Client: How does a binder hold a surface crowded with glutamates, whose charges are costly to strip of water? That is the problem posed by this site on Immunity protein 22 from Pseudoalteromonas, where a minibinder lays a strand along a target strand, with a helix beside it.

Target: MTKEKYVEEDDYYTQGFEKEGVVSIWLGVEAADESVEVDVLQDLCGVGYYDLANQESEYIESGVVDIAELFTEISYASSFEKSAIDSAKSIGITKAKWLVCQFDFDYDPKKTTRSVQSDPVFIGSFAYEEDD

Starting binder: LPDEELTLRSGMIGFGSDGSVVIVQIKRVTDPSGRRVRYELHIRFPDLDETIILTYESEEEVKEAYKAVYRALRELKRAR

Backbone model:
């Protein structure tokens, strides 16, 4: 009896996460150091395809910081950072070491069969606005 | 003895669907005696195998430079 072999190839491009005008955000507490061998979204968050051109990240080496400090240089942050910080606080996160933002991306951990690690923590997807 | 480098902050901005990125880092560099400190801004273009290094005397100056470069990169990305 041969099982269907859709696992590795079937959903790489078809997870359905692409969505214009939305940014998905993760916060990390453990060091995501200079090891270039980890792809955060693919290896840690159960994501298949994503457009690297829509990714921005911030990392503060000296330790965990108030999460607002991670947003200060992120594109369009004034349009979404309050909502993102409020969401993080609602699940008990006020300090982190690093941040990853994926623009035009509406992540949902319930929609992946791939491994999802406990760090970084997905804090939500938020509408964003360019220029303001 | 070599200088001691400590990366204080790293930011990454994705540019192209081909995986091109720009990495901007603040580094504190201390000579082996521990008495002289300088601050470096590294602007790395991995696809081009290039790094631009700018040097500052204070953490305040390098933080302002980090903001300015990051902002310029965002504007460059939008213009294309």

Consultant: Every structure and binding outcome here is computed, not measured. Mutations are always in the binder, and each variant is compared with the reference, the best design so far.

Client: Does Ser10Tyr+Arg78Lys weaken or strengthen the grip? Strand residue Ser10 pairs its backbone with target Tyr59, while helix residue Arg78 grazes target Tyr76 and Asp131.

Consultant: It is predicted to weaken it. Tyr10 keeps the pairing and adds packing against Tyr59, but Lys78 has no lasting contact. Either could be responsible.

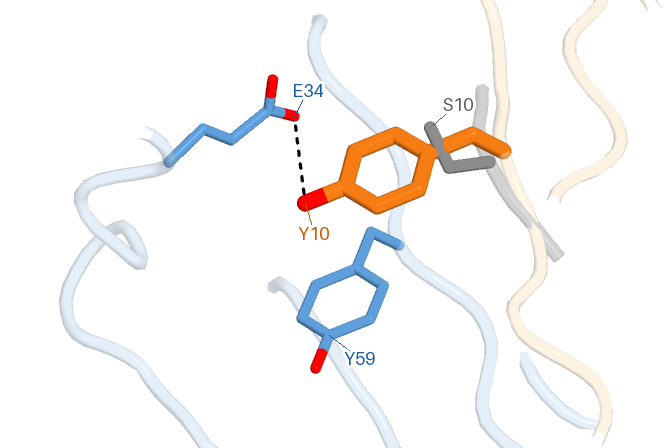
Ser10Tyr near target Glu34 and Tyr59, with the old side chain gray, the new one orange and target residues blue. These views use one predicted model apiece and draw its polar contacts as dashes; the discussion ignores those that don't recur across predictions.

Client: Loop residues Phe15 and Ser17 brush target Ala53, and Ser17 also target Asp51. Phe15Leu+Ser17Thr would impair recognition. True?

Consultant: True, as modelled. Leu15 still brushes Ala53, while Thr17 drifts free. Despite gains elsewhere, hydrogen bonds from binder Arg9 and Lys77 disappear, which may explain the decline.

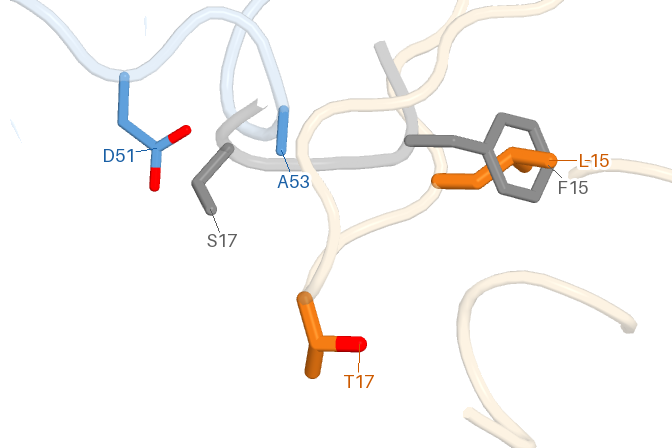
Phe15Leu+Ser17Thr near target Asp51 and Ala53.

Client: Does Ser10Thr+Phe15Met leave binding unchanged? Again, these residues pair with target Tyr59 and brush target Ala53, respectively.

Consultant: No, predicted binding goes up, and this becomes the reference. Thr10 adds a hydrogen bond to target Glu61, Met15 stays peripheral, and binder Arg9 lets go of target Thr72. Threonine's preference for strands may help, though its effect is not isolated.

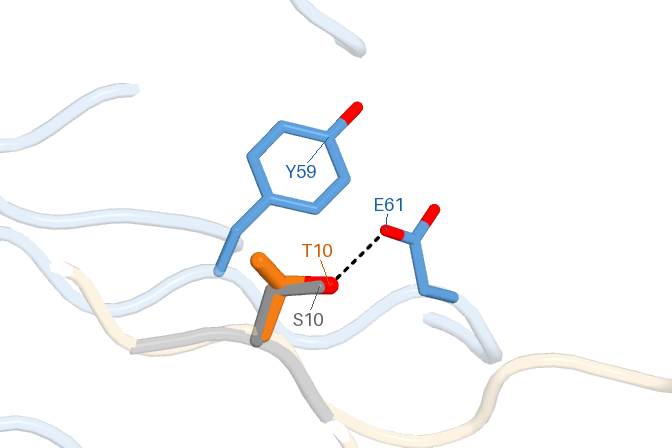
Ser10Thr beside target Tyr59 and Glu61.

Client: Would Arg9Gln+Ile13Pro be a step backward? In the strand, Arg9 forms a salt bridge with target Glu58, rests on Ile60 and bonds to the Glu69 backbone. Binder Ile13 lies against target Glu56.

Consultant: Yes, predicted binding worsens sharply, with no dependable placement of the binder. Glutamine lacks the charge, and proline tends to disrupt strands.

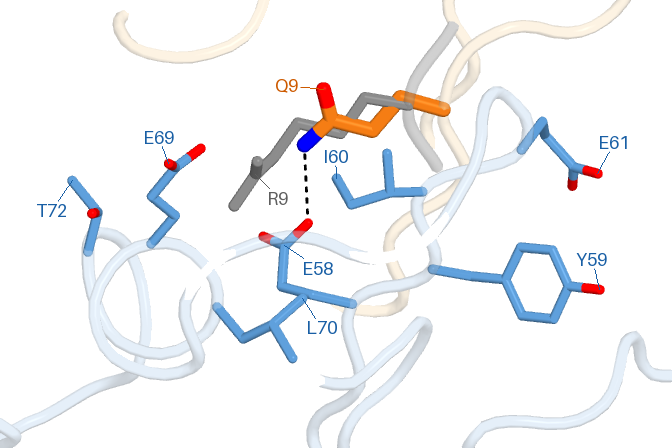
Arg9Gln with target Glu58, Ile60 and Glu69.

Client: Is Tyr70Leu+Arg78Glu predicted to bind more strongly? Helix residue Tyr70 hydrogen-bonds to target Glu58 and lies against it and Glu73. Binder Arg78 now touches target Tyr76, bonds to the Asp131 backbone and pairs with Asp132's charge.

Consultant: No, it appears comparable, so the reference stays. Leu70 still meets Glu73, and Glu78 meets Tyr76. The lost polar contacts seem dispensable.

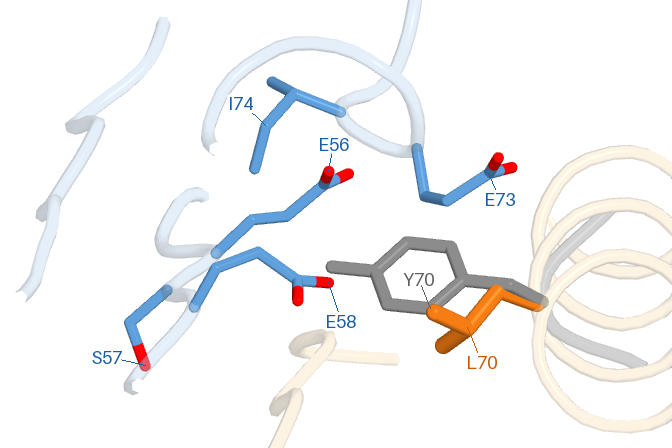
Tyr70Leu near target Glu58 and Glu73.

Client: Does Thr10Lys+Gly19Val loosen or tighten the hold? Thr10 bonds to target Tyr59 and Glu61, and loop residue Gly19 skims target Leu52.

Consultant: It loosens the modelled hold. Lys10 keeps only the backbone pairing, Val19 makes no stable contact, and binder Thr7 leaves Glu61. Adding positive charge apparently does not guarantee a gain.

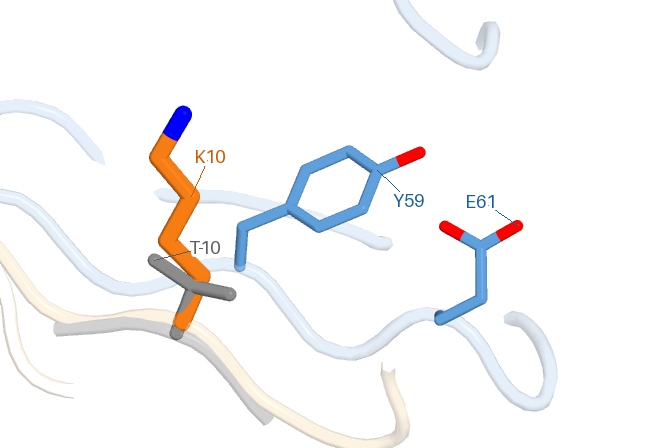
Thr10Lys beside target Tyr59 and Glu61.

Client: Gly14 pairs its backbone with target Gln55, and Val21, on the binder's second strand, rests on target Leu52. I suggest Gly14Gln+Val21Trp impairs recognition. True?

Consultant: True, predicted recognition is severely impaired, and no credible complex emerges. Both replacements are much bulkier and may crowd this end of the interface.

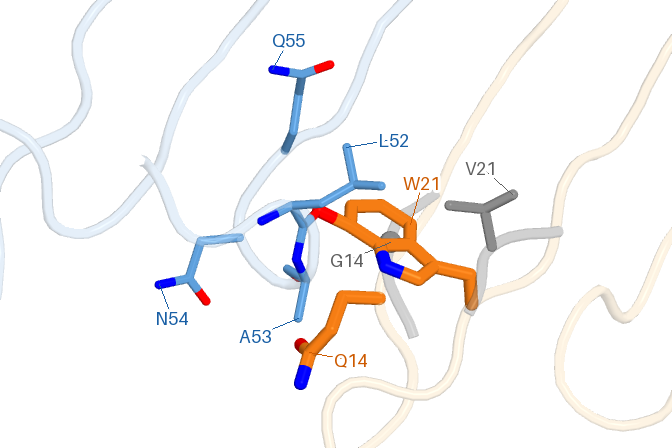
Gly14Gln+Val21Trp near target Leu52 and Gln55.

Client: Is binding unchanged by Arg9Phe+Ile13Glu? Arg9 engages target Glu58, Ile60 and Glu69, while Ile13 covers target Glu56.

Consultant: No, computed binding falls steeply and the pose is uncertain. Phenylalanine cannot form the salt bridge, and Glu13 would probably face a like charge.

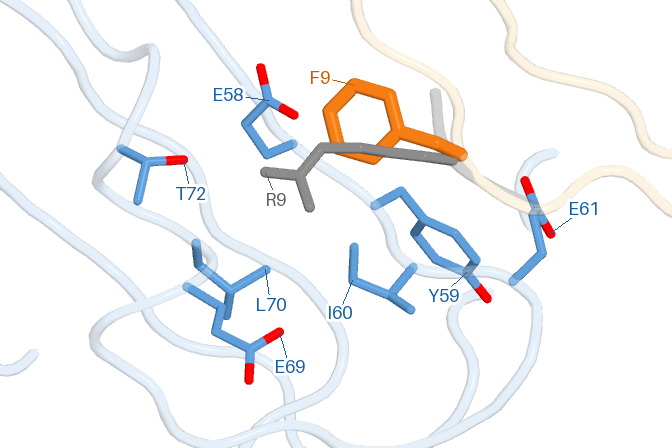
Arg9Phe overlaid on the reference pose, with target Glu58, Ile60 and Glu69.

Client: Would Ser17Lys+Lys77Leu set us back? Ser17 grazes target Asp51 and Ala53. Helix residue Lys77 bonds to that alanine's backbone and forms a salt bridge with target Glu56.

Consultant: Yes, predicted binding worsens. Lys17 gains a salt bridge to Asp51 and binder Tyr70 reaches Glu56, but Leu77 loses hold of the target. The new charge pair may be worth less than the old.

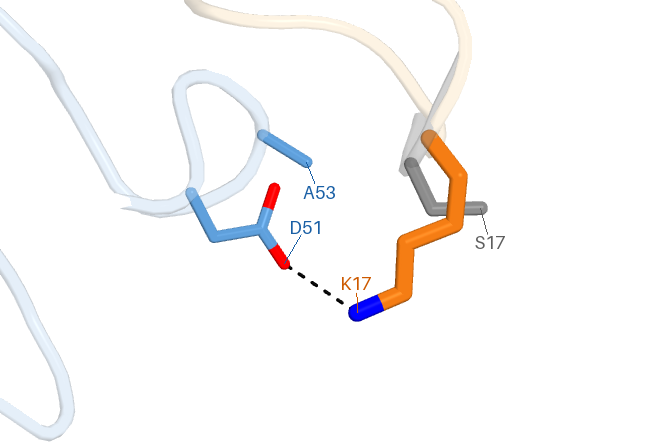
Ser17Lys near target Asp51 and Ala53.

Client: Should Leu8Lys+Gly11Leu bind more strongly? Both sit in the first strand, where Leu8 pairs its backbone with target Glu61 and Gly11 lightly touches target Ser57 and Glu58.

Consultant: No, it is expected to bind far more weakly, without a reliable pose. Leucine may not fit where glycine sat, though the change at 8 could matter too.

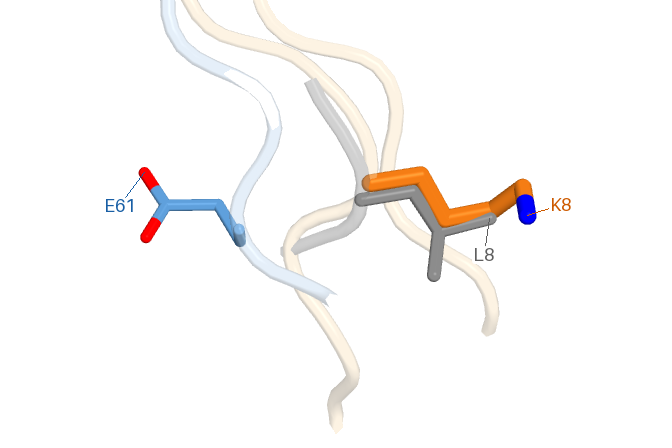
Leu8Lys overlaid on the reference pose, with target Glu61.

Client: Would Leu8Arg+Lys77Arg weaken or strengthen the grip? Leu8 pairs with target Glu61, and Lys77 holds target Ala53 and Glu56.

Consultant: The predicted grip weakens greatly, leaving no trustworthy arrangement. Position 77 keeps its charge, so I suspect position 8, although Leu8's backbone contact does not explain why.

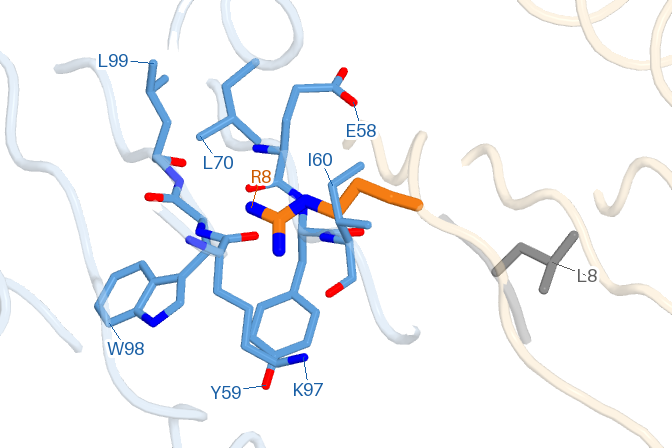
Leu8Arg overlaid on the reference pose, with target Glu58, Tyr59, Ile60 and Trp98.

Client: Leu8 and Gly14 pair with target Glu61 and Gln55 at opposite ends of the strand. Leu8Tyr+Gly14Ala would harm recognition. True?

Consultant: True, and heavily so in the prediction, which finds no convincing fit. Backbone pairing may depend on side chains fitting around it, and even a methyl group could crowd position 14.

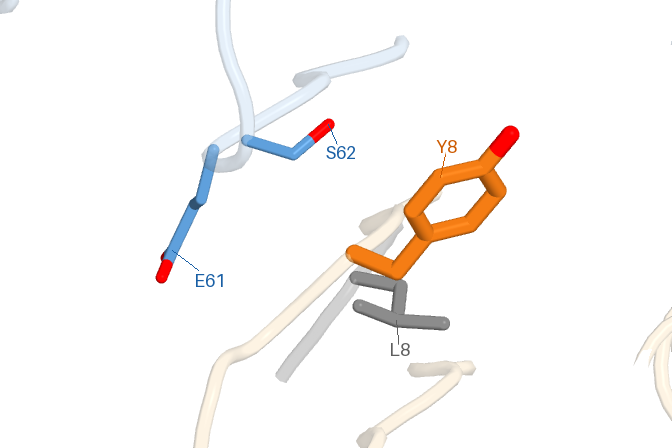
Leu8Tyr near target Glu61 and Ser62.

Client: Does Arg9Phe+Tyr70Ala leave binding as it is? Both original residues bond to target Glu58, with Arg9 also on Ile60 and Glu69, and Tyr70 on Glu73.

Consultant: No, predicted binding drops drastically and the docking is unresolved. Removing both partners probably leaves Glu58 poorly compensated.

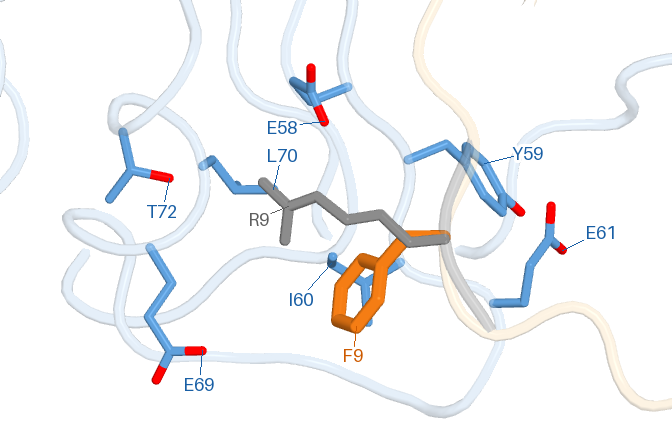
Arg9Phe overlaid on the reference pose, with target Glu58, Ile60 and Thr72.

Client: Would Lys67Met+Tyr70Asp be a step backward? Both helix residues lean on target Glu73, and Tyr70 also engages target Glu58.

Consultant: Yes, a large one by the prediction, with no settled binding mode. A positive charge goes and a negative one arrives beside those glutamates, so repulsion is plausible.

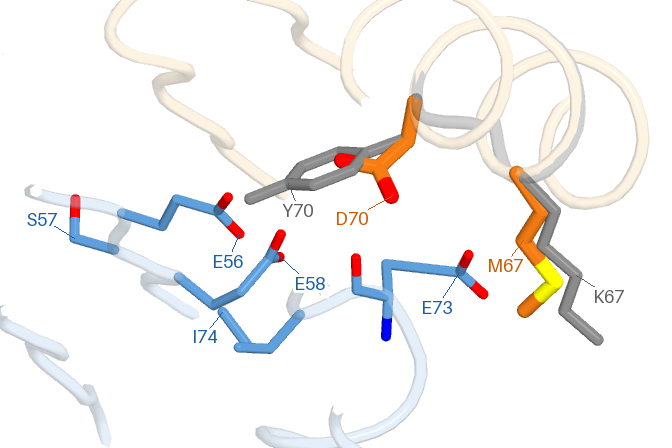
Lys67Met+Tyr70Asp overlaid on the reference pose, with target Glu58 and Glu73.

Client: Is Tyr70Arg+Arg71Lys predicted to bind more strongly? Tyr70 spans target Glu58 and Glu73, while its helix neighbor Arg71 has no regular partner.

Consultant: Yes, it appears stronger and becomes the reference. Arg70 forms a salt bridge with Glu58, lies against Glu73 and bonds to its backbone. Lys71 stays unengaged, so charge matching at 70 is the likelier cause. Binder Gly16 also pairs with target Ala53, while some hydrogen bonds lapse, including Thr10's to target Glu61.

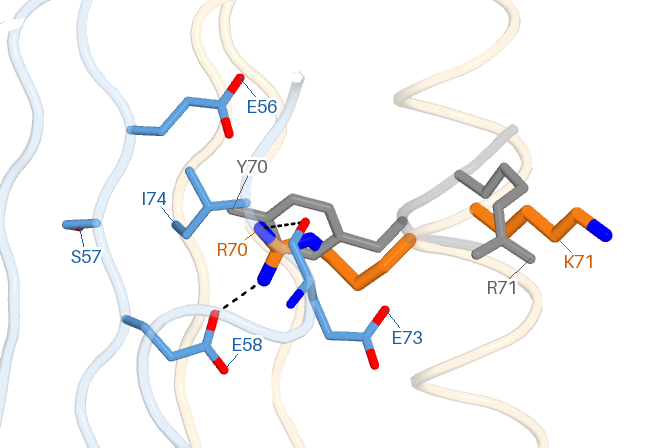
Tyr70Arg+Arg71Lys near target Glu56, Glu58 and Glu73.

Client: Which way does Thr10Leu+Lys67Gly move the grip? Thr10 pairs with target Tyr59, and Lys67 rests on target Glu73.

Consultant: The modelled grip is much weaker, and the binder shifts. Leu10 keeps the pairing, but Gly67 hardly reaches Glu73, and binder Arg74 loses its salt bridge there. Glycine may also loosen the helix.

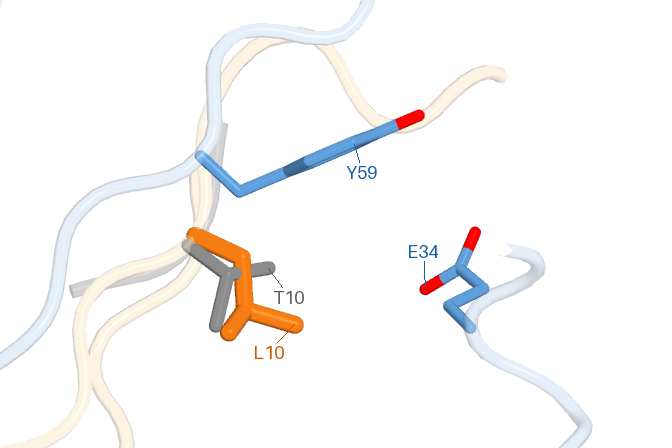
Thr10Leu near target Glu34 and Tyr59.

Client: Arg9 lies on target Ile60 and bridges to Glu58, while binder Lys77 bridges to target Glu56 and touches Tyr76. Arg9Tyr+Lys77Gly would impair recognition. True?

Consultant: True, predicted recognition suffers greatly. Tyr9 retains only Ile60, and Gly77 loses contact. New salt bridges, from binder Arg70 and Arg78 to target Glu56 and Glu130, apparently cannot compensate.

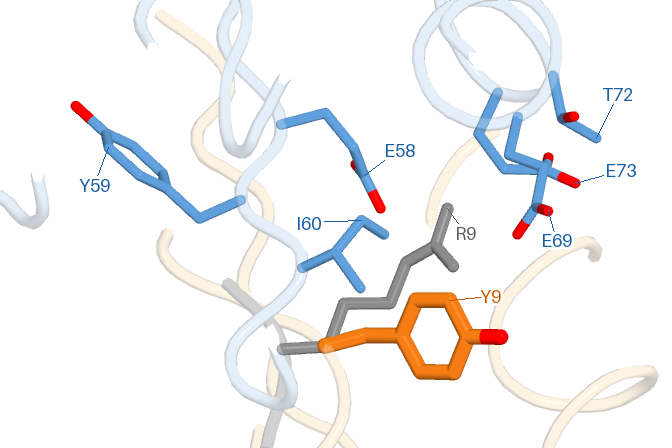
Arg9Tyr with target Glu58, Ile60 and Glu73.

Client: Does Val21Ala+Arg70Glu leave binding unchanged? Val21 rests on target Leu52, and Arg70 holds target Glu58 and Glu73.

Consultant: No, computed binding falls a long way and the pose moves. Ala21 no longer holds Leu52, while Glu70 sits close to both glutamates and probably repels them.

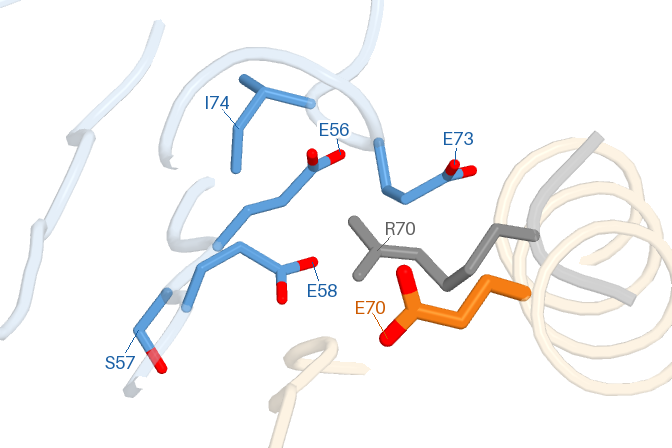
Arg70Glu near target Glu58 and Glu73.

Client: Which design is best overall?

Consultant: The one carrying Ser10Thr+Phe15Met+Tyr70Arg+Arg71Lys. It is predicted to bind far better than the start, with a confidently modelled interface.

Final binder: LPDEELTLRTGMIGMGSDGSVVIVQIKRVTDPSGRRVRYELHIRFPDLDETIILTYESEEEVKEAYKAVRKALRELKRAR

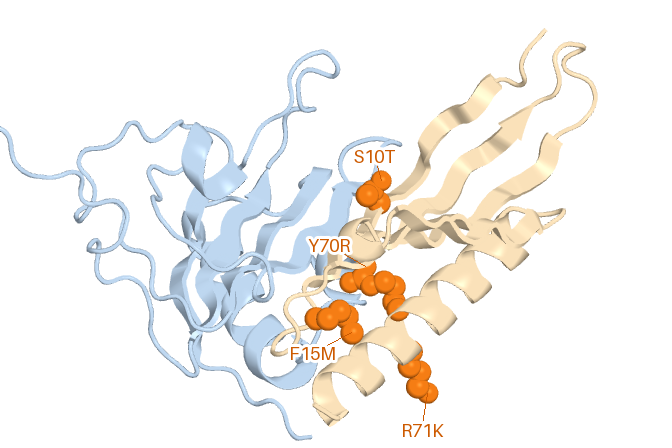
The final complex, with the target pale blue, the binder pale orange and side chains that differ from the start as orange spheres.

Client: What does this target want from a binder?

Consultant: The predictions favor a strand that pairs through binder positions 8, 10, 12 and 14 with target Glu61, Tyr59, Ser57 and Gln55, extended by Gly16 to Ala53. They favor leucine at 8, small threonine at 10, glycine at 11 and 14, and isoleucine at 13, with modestly sized Val21 against target Leu52.

They also favor long, positive side chains placed at particular glutamates: binder Arg9 and Arg70 at target Glu58, binder Lys67 and Arg74 at target Glu73, and binder Lys77 at target Glu56. The charge on binder residue 78 seems to matter less.

Mutations came in pairs, so individual preferences remain inferences. Still, the predictions argue against acids at 70, losing Arg9 or Lys77, proline or extra bulk in the pairing strand, and glycine in the contacting helix.